The target is an anti-sigma factor antagonist from Bacteroidota, possibly a single domain of the full protein. Its binding site is a mostly helical surface where hydrophobic side chains lie among charged and polar ones.

Target sequence: MKITIDRTDEGFLVVLNGRVDTTNYNAFENSIAHLYNEKGAAIYLDCSGLDYISSSGLRIFLTLQKKVKVQGGMLKIFAMQPQIKEIFDISGFSSIFSIYPDYETAKHAG

Starting design, an 86-residue minibinder: PSEEEKKILRLFDLLPPGGLEKVIAIVKKYAEGLEDLDEKKDEIVDAFFEKDGVDEDDTDDLIIINVASGVLRLLKEIAKKRAENN

Predicted starting complex, target first:
Amino acid sequence: MKITIDRTDEGFLVVLNGRVDTTNYNAFENSIAHLYNEKGAAIYLDCSGLDYISSSGLRIFLTLQKKVKVQGGMLKIFAMQPQIKEIFDISGFSSIFSIYPDYETAKHAG
Amino acid sequence: PSEEEKKILRLFDLLPPGGLEKVIAIVKKYAEGLEDLDEKKDEIVDAFFEKDGVDEDDTDDLIIINVASGVLRLLKEIAKKRAENN
Repeated sequence: MKITIDRTDEGFLVVLNGRVDTTNYNAFENSIAHLYNEKGAAIYLDCSGLDYISSSGLRIFLTLQKKVKVQGGMLKIFAMQPQIKEIFDISGFSSIFSIYPDYETAKHAG
Repeated sequence: PSEEEKKILRLFDLLPPGGLEKVIAIVKKYAEGLEDLDEKKDEIVDAFFEKDGVDEDDTDDLIIINVASGVLRLLKEIAKKRAENN
């Protein structure tokens, strides 16, 4: 699993590559934990390279959204791979998260 | 395995420890209806998680209920396909 985080004009762009599972979720959370305290930040989560997400990874997505929202910001997920997006659709997580097809769409959504 | 069965197995990967038992219990209780899970979330939480109402801040409960909803939807698709093939 590889994670990059870049500051943007509106907040942060987080790029995920590989898998999030029970073997690496601590490293994932440690990498993004500083975002929990960013006031009013737009956090853009690029999932184009995310091949698999486990319960541990899903918990981190939910925690990040909750903490960022408490700080007046927002979490926007984009480019989720079809096999993951379908599971989120069926389970209803697509209604809990703000999920977009690409970065440009996510940036222009309210 | 069918496409629906593959997706059910994938949904199980989202579950926290102990979540599979709770999903199975929910599915067993509500499988005959197959349509009212979202409307019955509070009842399900009360019956299987020993809580007063839905705690939207309890991440495990949220995951378990959403996975159970997904499983019931996929079982509805399986039942529909069987009816069409009979």

At the start, binder helix 1 meets the target around Y52, E86 and I87, while helix 4 covers target L58, L62, F93 and I96. Every gain, loss or tie described here is a computed estimate, as is every structure, and none is measured. Each step alters the incumbent, the best design so far, and changed positions are always the binder's.

Step 1 changes K to R at position 7 and R to W at position 10, in helix 1. The lysine forms a salt bridge with target E86, while the original arginine touches target Y52 and I87 and hydrogen-bonds to the I53 backbone. Predicted binding is much weaker. Those contacts survive and the tryptophan adds target Q83 and I84, but binder D13 loses its backbone bond to target S55. The bulky ring may displace the helix.

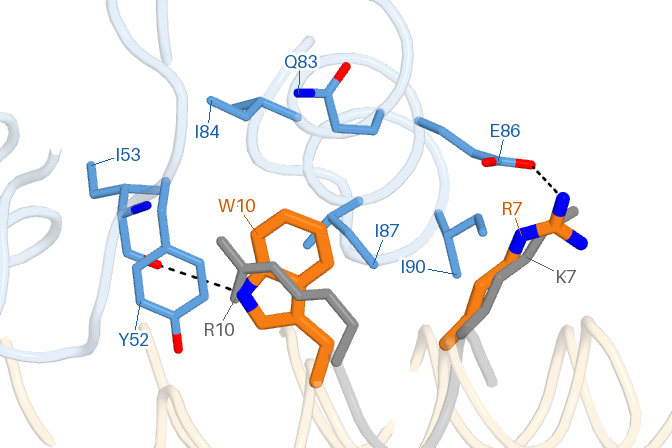
K to R at position 7 and R to W at position 10 near target Y52, E86 and I87, with old side chains gray, new ones orange and target residues blue. These views use one predicted model apiece and draw its polar contacts as dashes; the description keeps to bonds found in a majority of the models.

Step 2 changes E to P at position 35, a loop site without steady target contact, and N to F at position 66, where helix 4 meets target S91 and F93. Predicted affinity rises sharply, and this becomes the incumbent. The phenylalanine also reaches target G92 and I96, and binder F48 engages target L62 and K66. An aromatic ring probably suits this hydrophobic patch better than an amide, though the proline may contribute.

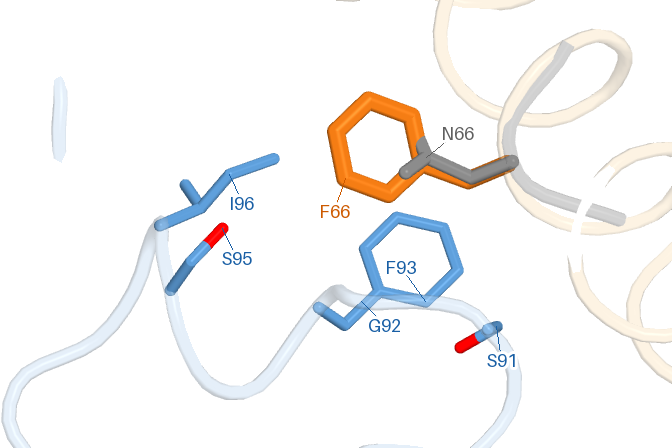
N to F at position 66, beside target S91, G92, F93 and I96.

Step 3 changes K to N at position 7, which pairs with target E86, and E to D at position 56, which grazes target R59 from helix 4. Predicted binding is about the same, so the incumbent stays. The asparagine hydrogen-bonds to target E86 and the aspartate forms a salt bridge with R59, perhaps trading one ion pair for another.

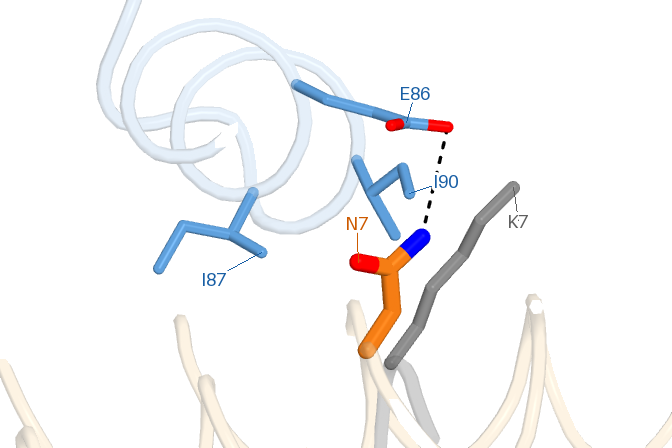
K to N at position 7, with target E86, I87 and I90.

Step 4 changes R to M at position 10 and L to P at position 14. In the incumbent, the arginine contacts target Q83, E86 and I87, and the leucine rests against I53 and L58. Predicted affinity falls steeply. The methionine keeps only target I87, and the proline contacts S55 instead. Lost hydrophobic cover and proline's strain on helix 1 are plausible causes.

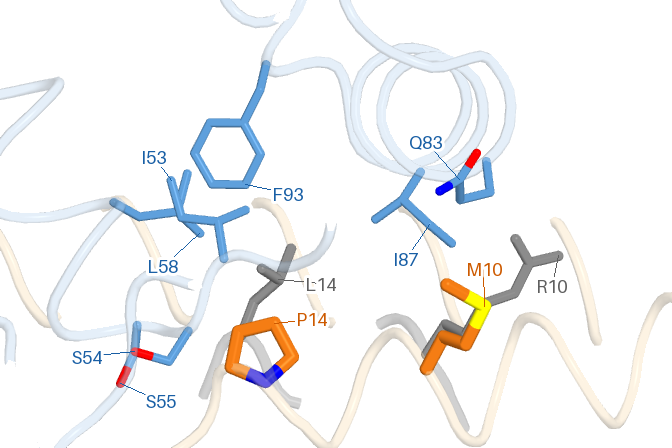
L to P at position 14 and R to M at position 10, near target S55, L58 and I87.

Step 5 changes K to M at position 51, V to A at position 54 and L to F at position 62. The first two are loop residues, one bonding through its backbone to target K66, the other touching target T63 and K67. The helix 4 leucine meets target L62, F93 and I96. The result is weaker predicted binding. The phenylalanine keeps the same partners while the alanine hardly reaches the target, so looser loop packing may be responsible.

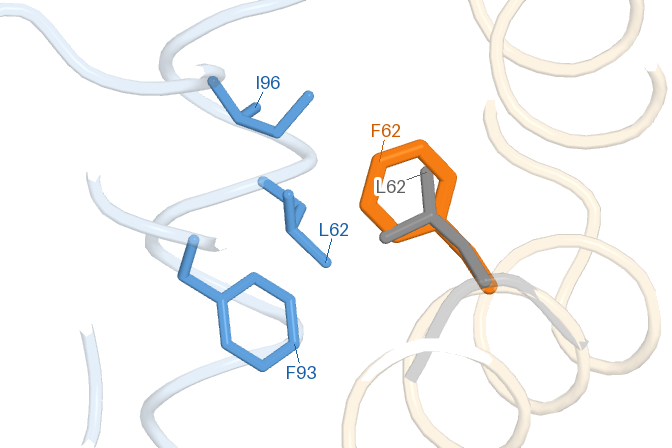
L to F at position 62, against target L62, F93 and I96.

Step 6 changes K to D at position 51, by target K66, and F to D at position 66, whose ring covers target F93 and I96. Predicted binding is far weaker, and no reliable bound arrangement emerges. Burying a carboxylate in a hydrophobic patch is a likely cost.

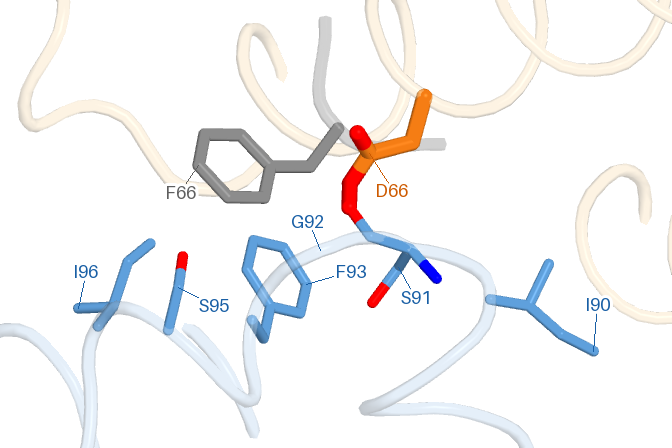
F to D at position 66, with target S91, F93 and I96.

Step 7 changes L to M at position 11 in helix 1 and L to W at position 74 in helix 4. These leucines touch target I87 and I90, respectively. Predicted affinity falls. The methionine retains its contact, but the tryptophan only skims target I90, suggesting that the large ring fits poorly.

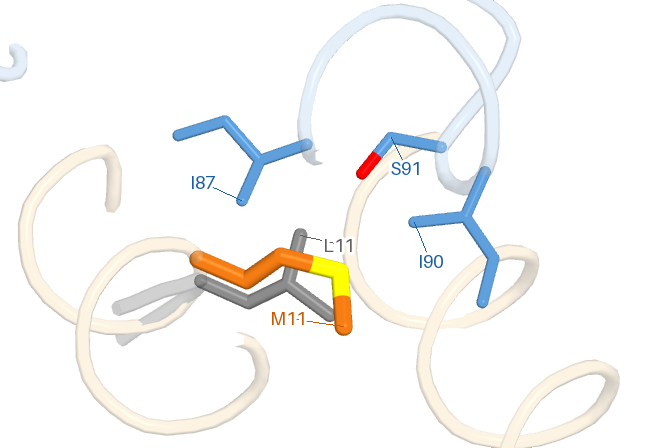
L to M at position 11, near target I87, I90 and S91.

Step 8 changes E to D at position 32, K to G at position 51 and I to M at position 63. The loop glutamate has no steady target partner, the lysine's backbone bonds to target K66, and the helix 4 isoleucine meets target L58, L62 and F93. Predicted binding is stronger, and all three changes enter the incumbent. The methionine lies against target S55, L58 and L62. Binder D13 and L15 gain backbone bonds to target S55, and binder E50 gains one to target K66. A flexible methionine or a freer loop may help the binder settle.

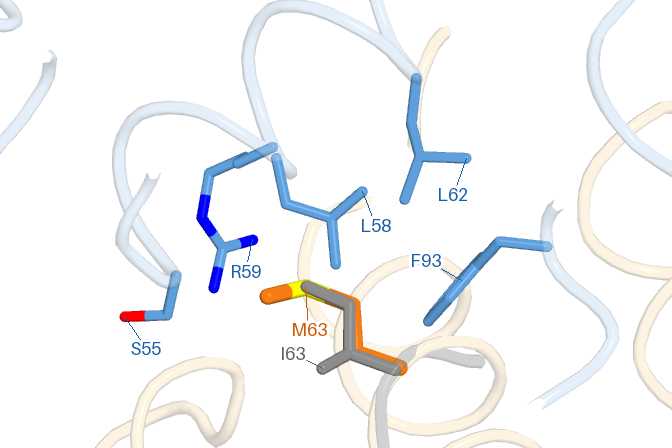
I to M at position 63, among target S55, L58, L62 and F93.

Step 9 changes M to F at position 63, over target S55, L58 and L62, and G to A at position 70, where helix 4 brushes target I90 and S91. A large fall in predicted affinity follows. The phenylalanine adds target R59 and F93 and the alanine meets S91, but binder K7 loses target E86 and I87. Extra bulk at either site may tilt the binder.

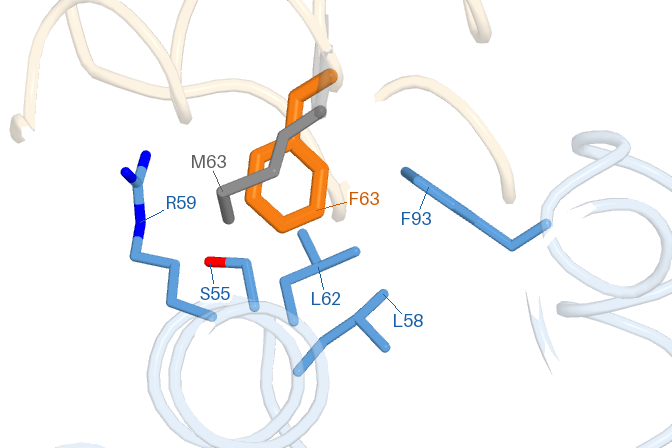
M to F at position 63, with target L58, R59, L62 and F93.

Step 10 restores three starting residues: G to K at position 51, M to I at position 63 and F to N at position 66. The glycine grazes target K66 and V70, while the other two cover the hydrophobic patch. Predicted binding is much weaker. The isoleucine and asparagine both touch target F93, but position 66 no longer reaches target I96, and binder F48 loses target L62 and K66. The asparagine's hydrogen bond to the target S91 backbone apparently cannot compensate.

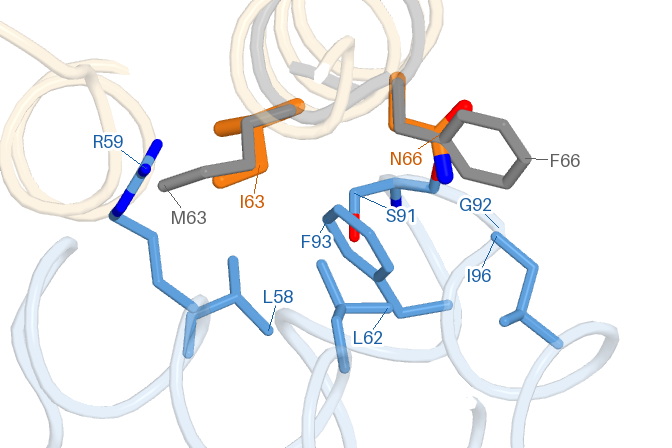
M to I at position 63 and F to N at position 66, near target L58, S91, F93 and I96.

Step 11 changes R to K at position 10, which now contacts target Y52, I53 and I87, and L to M at position 11, also on I87. Predicted affinity holds roughly level, and neither change is kept. Both new residues touch only target I87. The arginine's extra contacts seem dispensable, and the tolerated methionine points toward tryptophan as the problem in step 7.

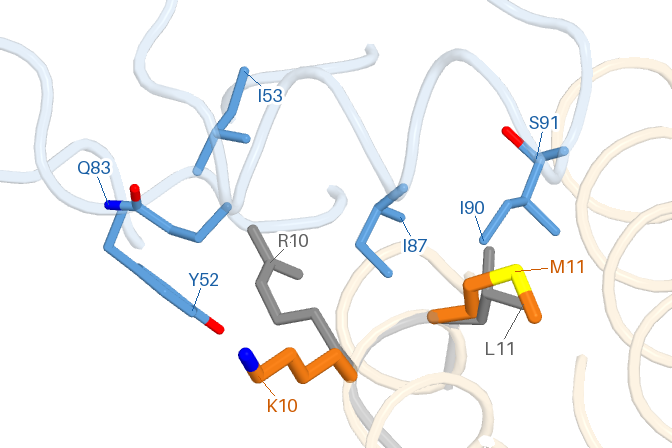
R to K at position 10 and L to M at position 11, by target Y52, I53 and I87.

Step 12 changes V to A at position 54, R to M at position 73 and L to M at position 74. The valine touches target T63, K66 and K67, the helix 4 arginine bonds to the backbone of target D89 and I90, and the leucine rests on I90. Predicted binding weakens. Both methionines touch target I90, but the alanine has no steady contact, and binder E50 and D52 lose theirs. As in step 5, shortening the valine may loosen the loop.

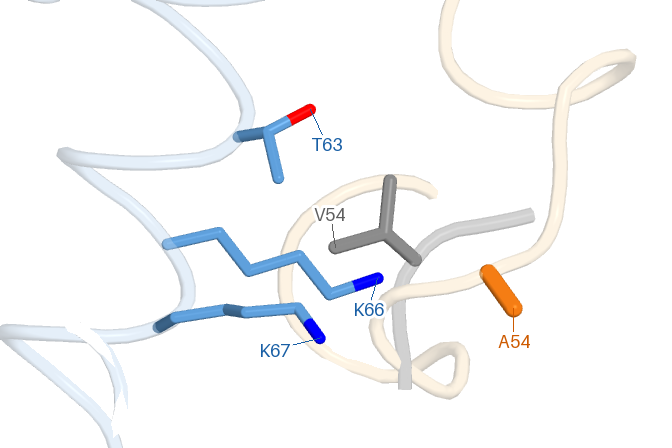
V to A at position 54, opposite target T63, K66 and K67.

Step 13 changes K to V at position 7, which contacts target E86 and I87, and G to L at position 70, close to target I90 and S91. Predicted affinity drops sharply. Both new side chains reach target I90, but the salt bridge goes, and binder L11, F49 and L74 each lose a contact. Together with step 9, this suggests that position 70 has little room.

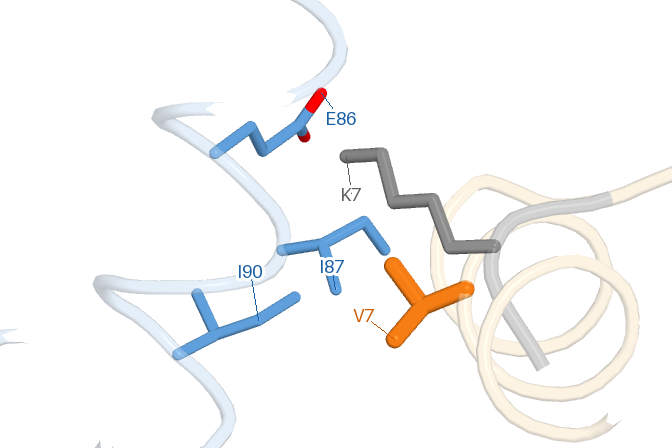
K to V at position 7, with target E86, I87 and I90.

Step 14 changes L to Y at position 15, a loop residue whose backbone bonds to target S55, and L to N at position 62, which lies against target L62 and F93. Binding is predicted to be far weaker. The tyrosine preserves the backbone bond, whereas the asparagine makes no steady contact. Losing the hydrophobic side chain at 62 is the likelier cause.

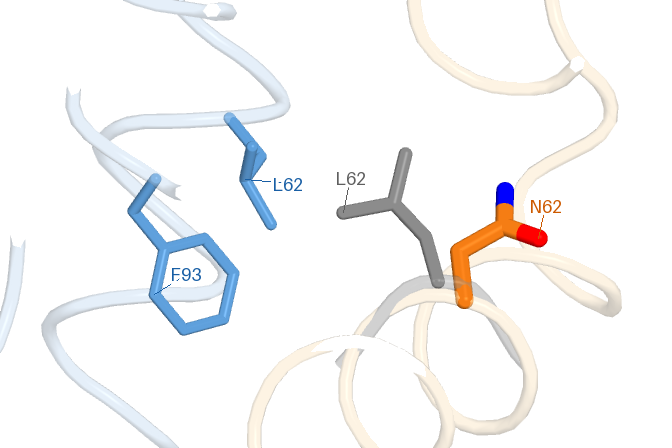
L to N at position 62, facing target L62 and F93.

Step 15 changes K to E at position 7, P to I at position 16 and R to T at position 73. The lysine pairs with target E86, the loop proline skims S55 and R59, and the arginine bonds to the target backbone at D89 and I90. Predicted affinity is essentially unchanged, and the incumbent stands. The glutamate sits near the like charge of target E86 while touching I87 and I90, and the other two make only glancing contact. New packing by binder L14 and M63 may offset the lost polar bonds.

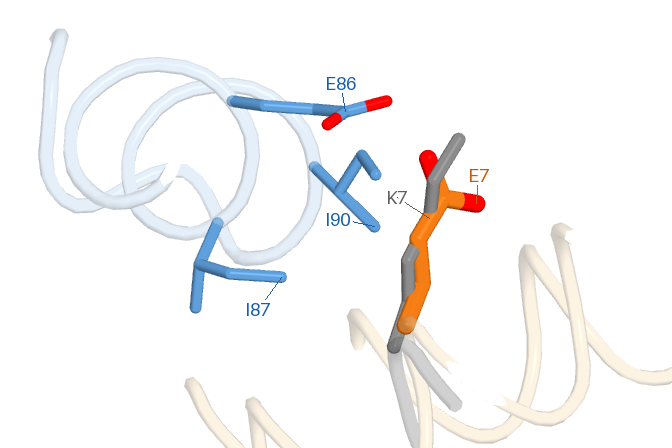
K to E at position 7, beside target E86, I87 and I90.

Step 16 changes D to E at position 60, the helix 4 salt-bridge partner of target R59, and M to N at position 63, over target S55, L58 and L62. Predicted affinity falls a long way, and the complex cannot be placed with confidence. A short amide probably suits the target's leucines poorly, though the longer acid may also matter.

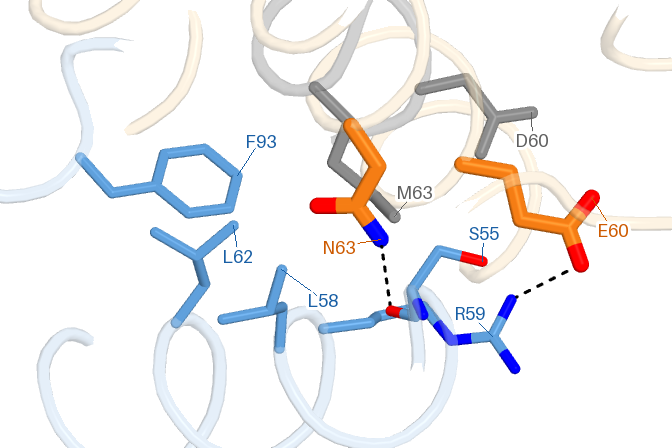
M to N at position 63 and D to E at position 60, near target L58, R59 and L62.

Step 17 changes E to K at position 3, R to L at position 10 and K to V at position 41. The helix 1 glutamate has no steady target contact, the arginine meets target Y52, I53 and I87, and the helix 3 lysine grazes target S91. Predicted binding stays about level, and nothing is carried forward. Of the new residues only the leucine makes steady contact, with target I87, which may be enough at this position.

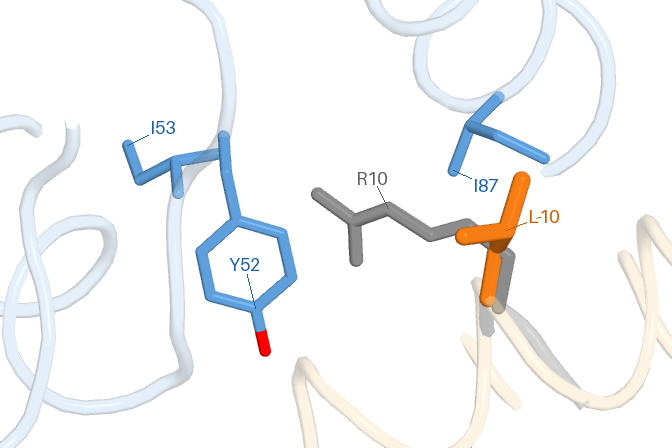
R to L at position 10, with target Y52, I53 and I87.

Step 18 changes F to I at position 48, F to S at position 49 and R to Y at position 73. The two helix 3 rings together cover target L62, Q65, K66, K69 and I96, and the arginine bonds to the target backbone. Much weaker predicted binding results. The tyrosine touches target I90, but positions 48 and 49 disengage, and the following loop loses contacts with target K66 and V70. Since replacing the arginine is tolerated in step 15, the missing rings probably matter most.

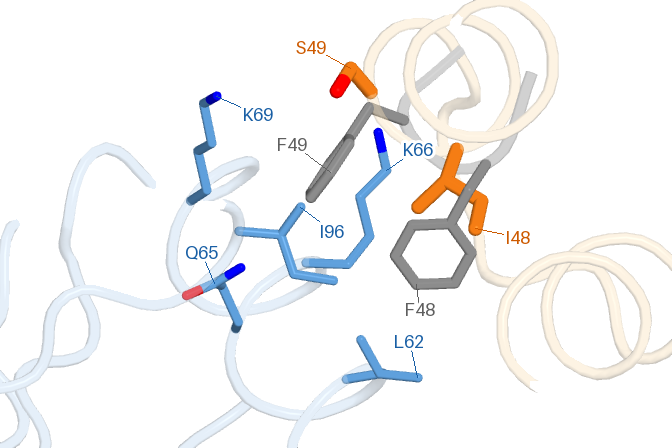
F to I at position 48 and F to S at position 49, near target L62, Q65, K66, K69 and I96.

Step 19 changes L to A at position 15, bonded through its backbone to target S55, and E to K at position 56, at the edge of target R59. Predicted affinity scarcely moves, and the incumbent remains. The alanine keeps the bond, which needs no particular side chain. The lysine lies near the like charge of target R59, perhaps exposed enough for water to screen it.

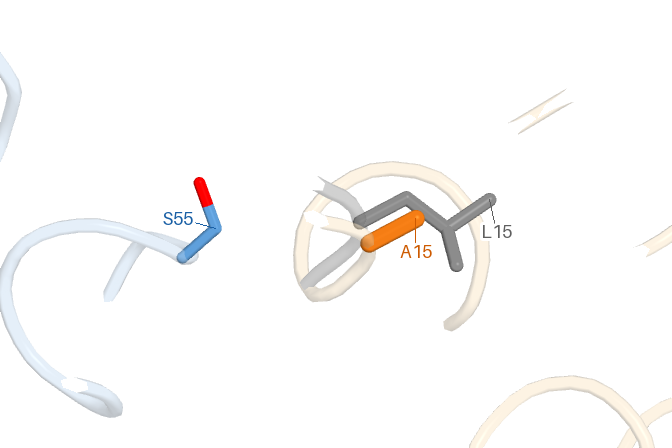
L to A at position 15, next to target S55.

The best design is the incumbent from step 8, with far stronger predicted binding than the start. It carries E to D at position 32, E to P at position 35, K to G at position 51, I to M at position 63 and N to F at position 66.

Final sequence: PSEEEKKILRLFDLLPPGGLEKVIAIVKKYADGLPDLDEKKDEIVDAFFEGDGVDEDDTDDLMIIFVASGVLRLLKEIAKKRAENN

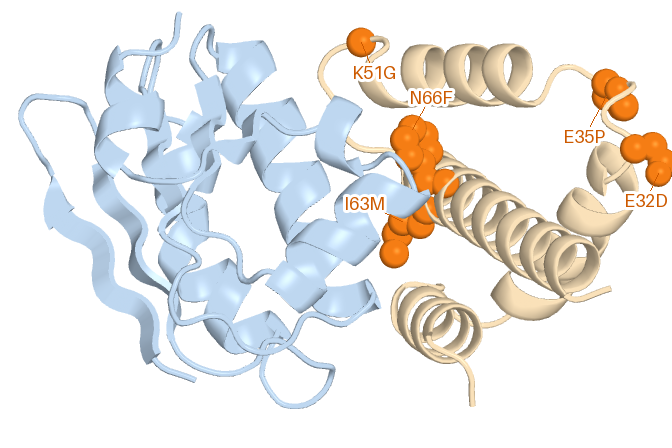
The whole final complex, with the target pale blue, the binder pale orange and side chains that differ from the start as orange spheres.

The predictions favor well-fitted hydrophobic cover over target L58, L62, F93 and I96, supplied by binder L62, M63 and F66. Beside this core, they favor aromatic rings at binder positions 48 and 49 and a valine at 54, which appear to support the loop's backbone bonds to target K66. Binder L14 and L74 extend the cover over target L58 and I90, and binder D60 pairs with target R59. Because changes come in groups, each position's role is an inference.

Charge looks less important at binder positions 7, 10, 56 and 73, where some replacements leave predicted affinity level. The predictions disfavor polar side chains at binder positions 62, 63 and 66, proline at 14, alanine at 54 and loss of the helix 3 rings. They also disfavor excess bulk: designs with tryptophan at 10 or 74, phenylalanine at 63, or alanine or leucine in place of G70 all have weaker predicted binding, even where the larger residue touches more of the target.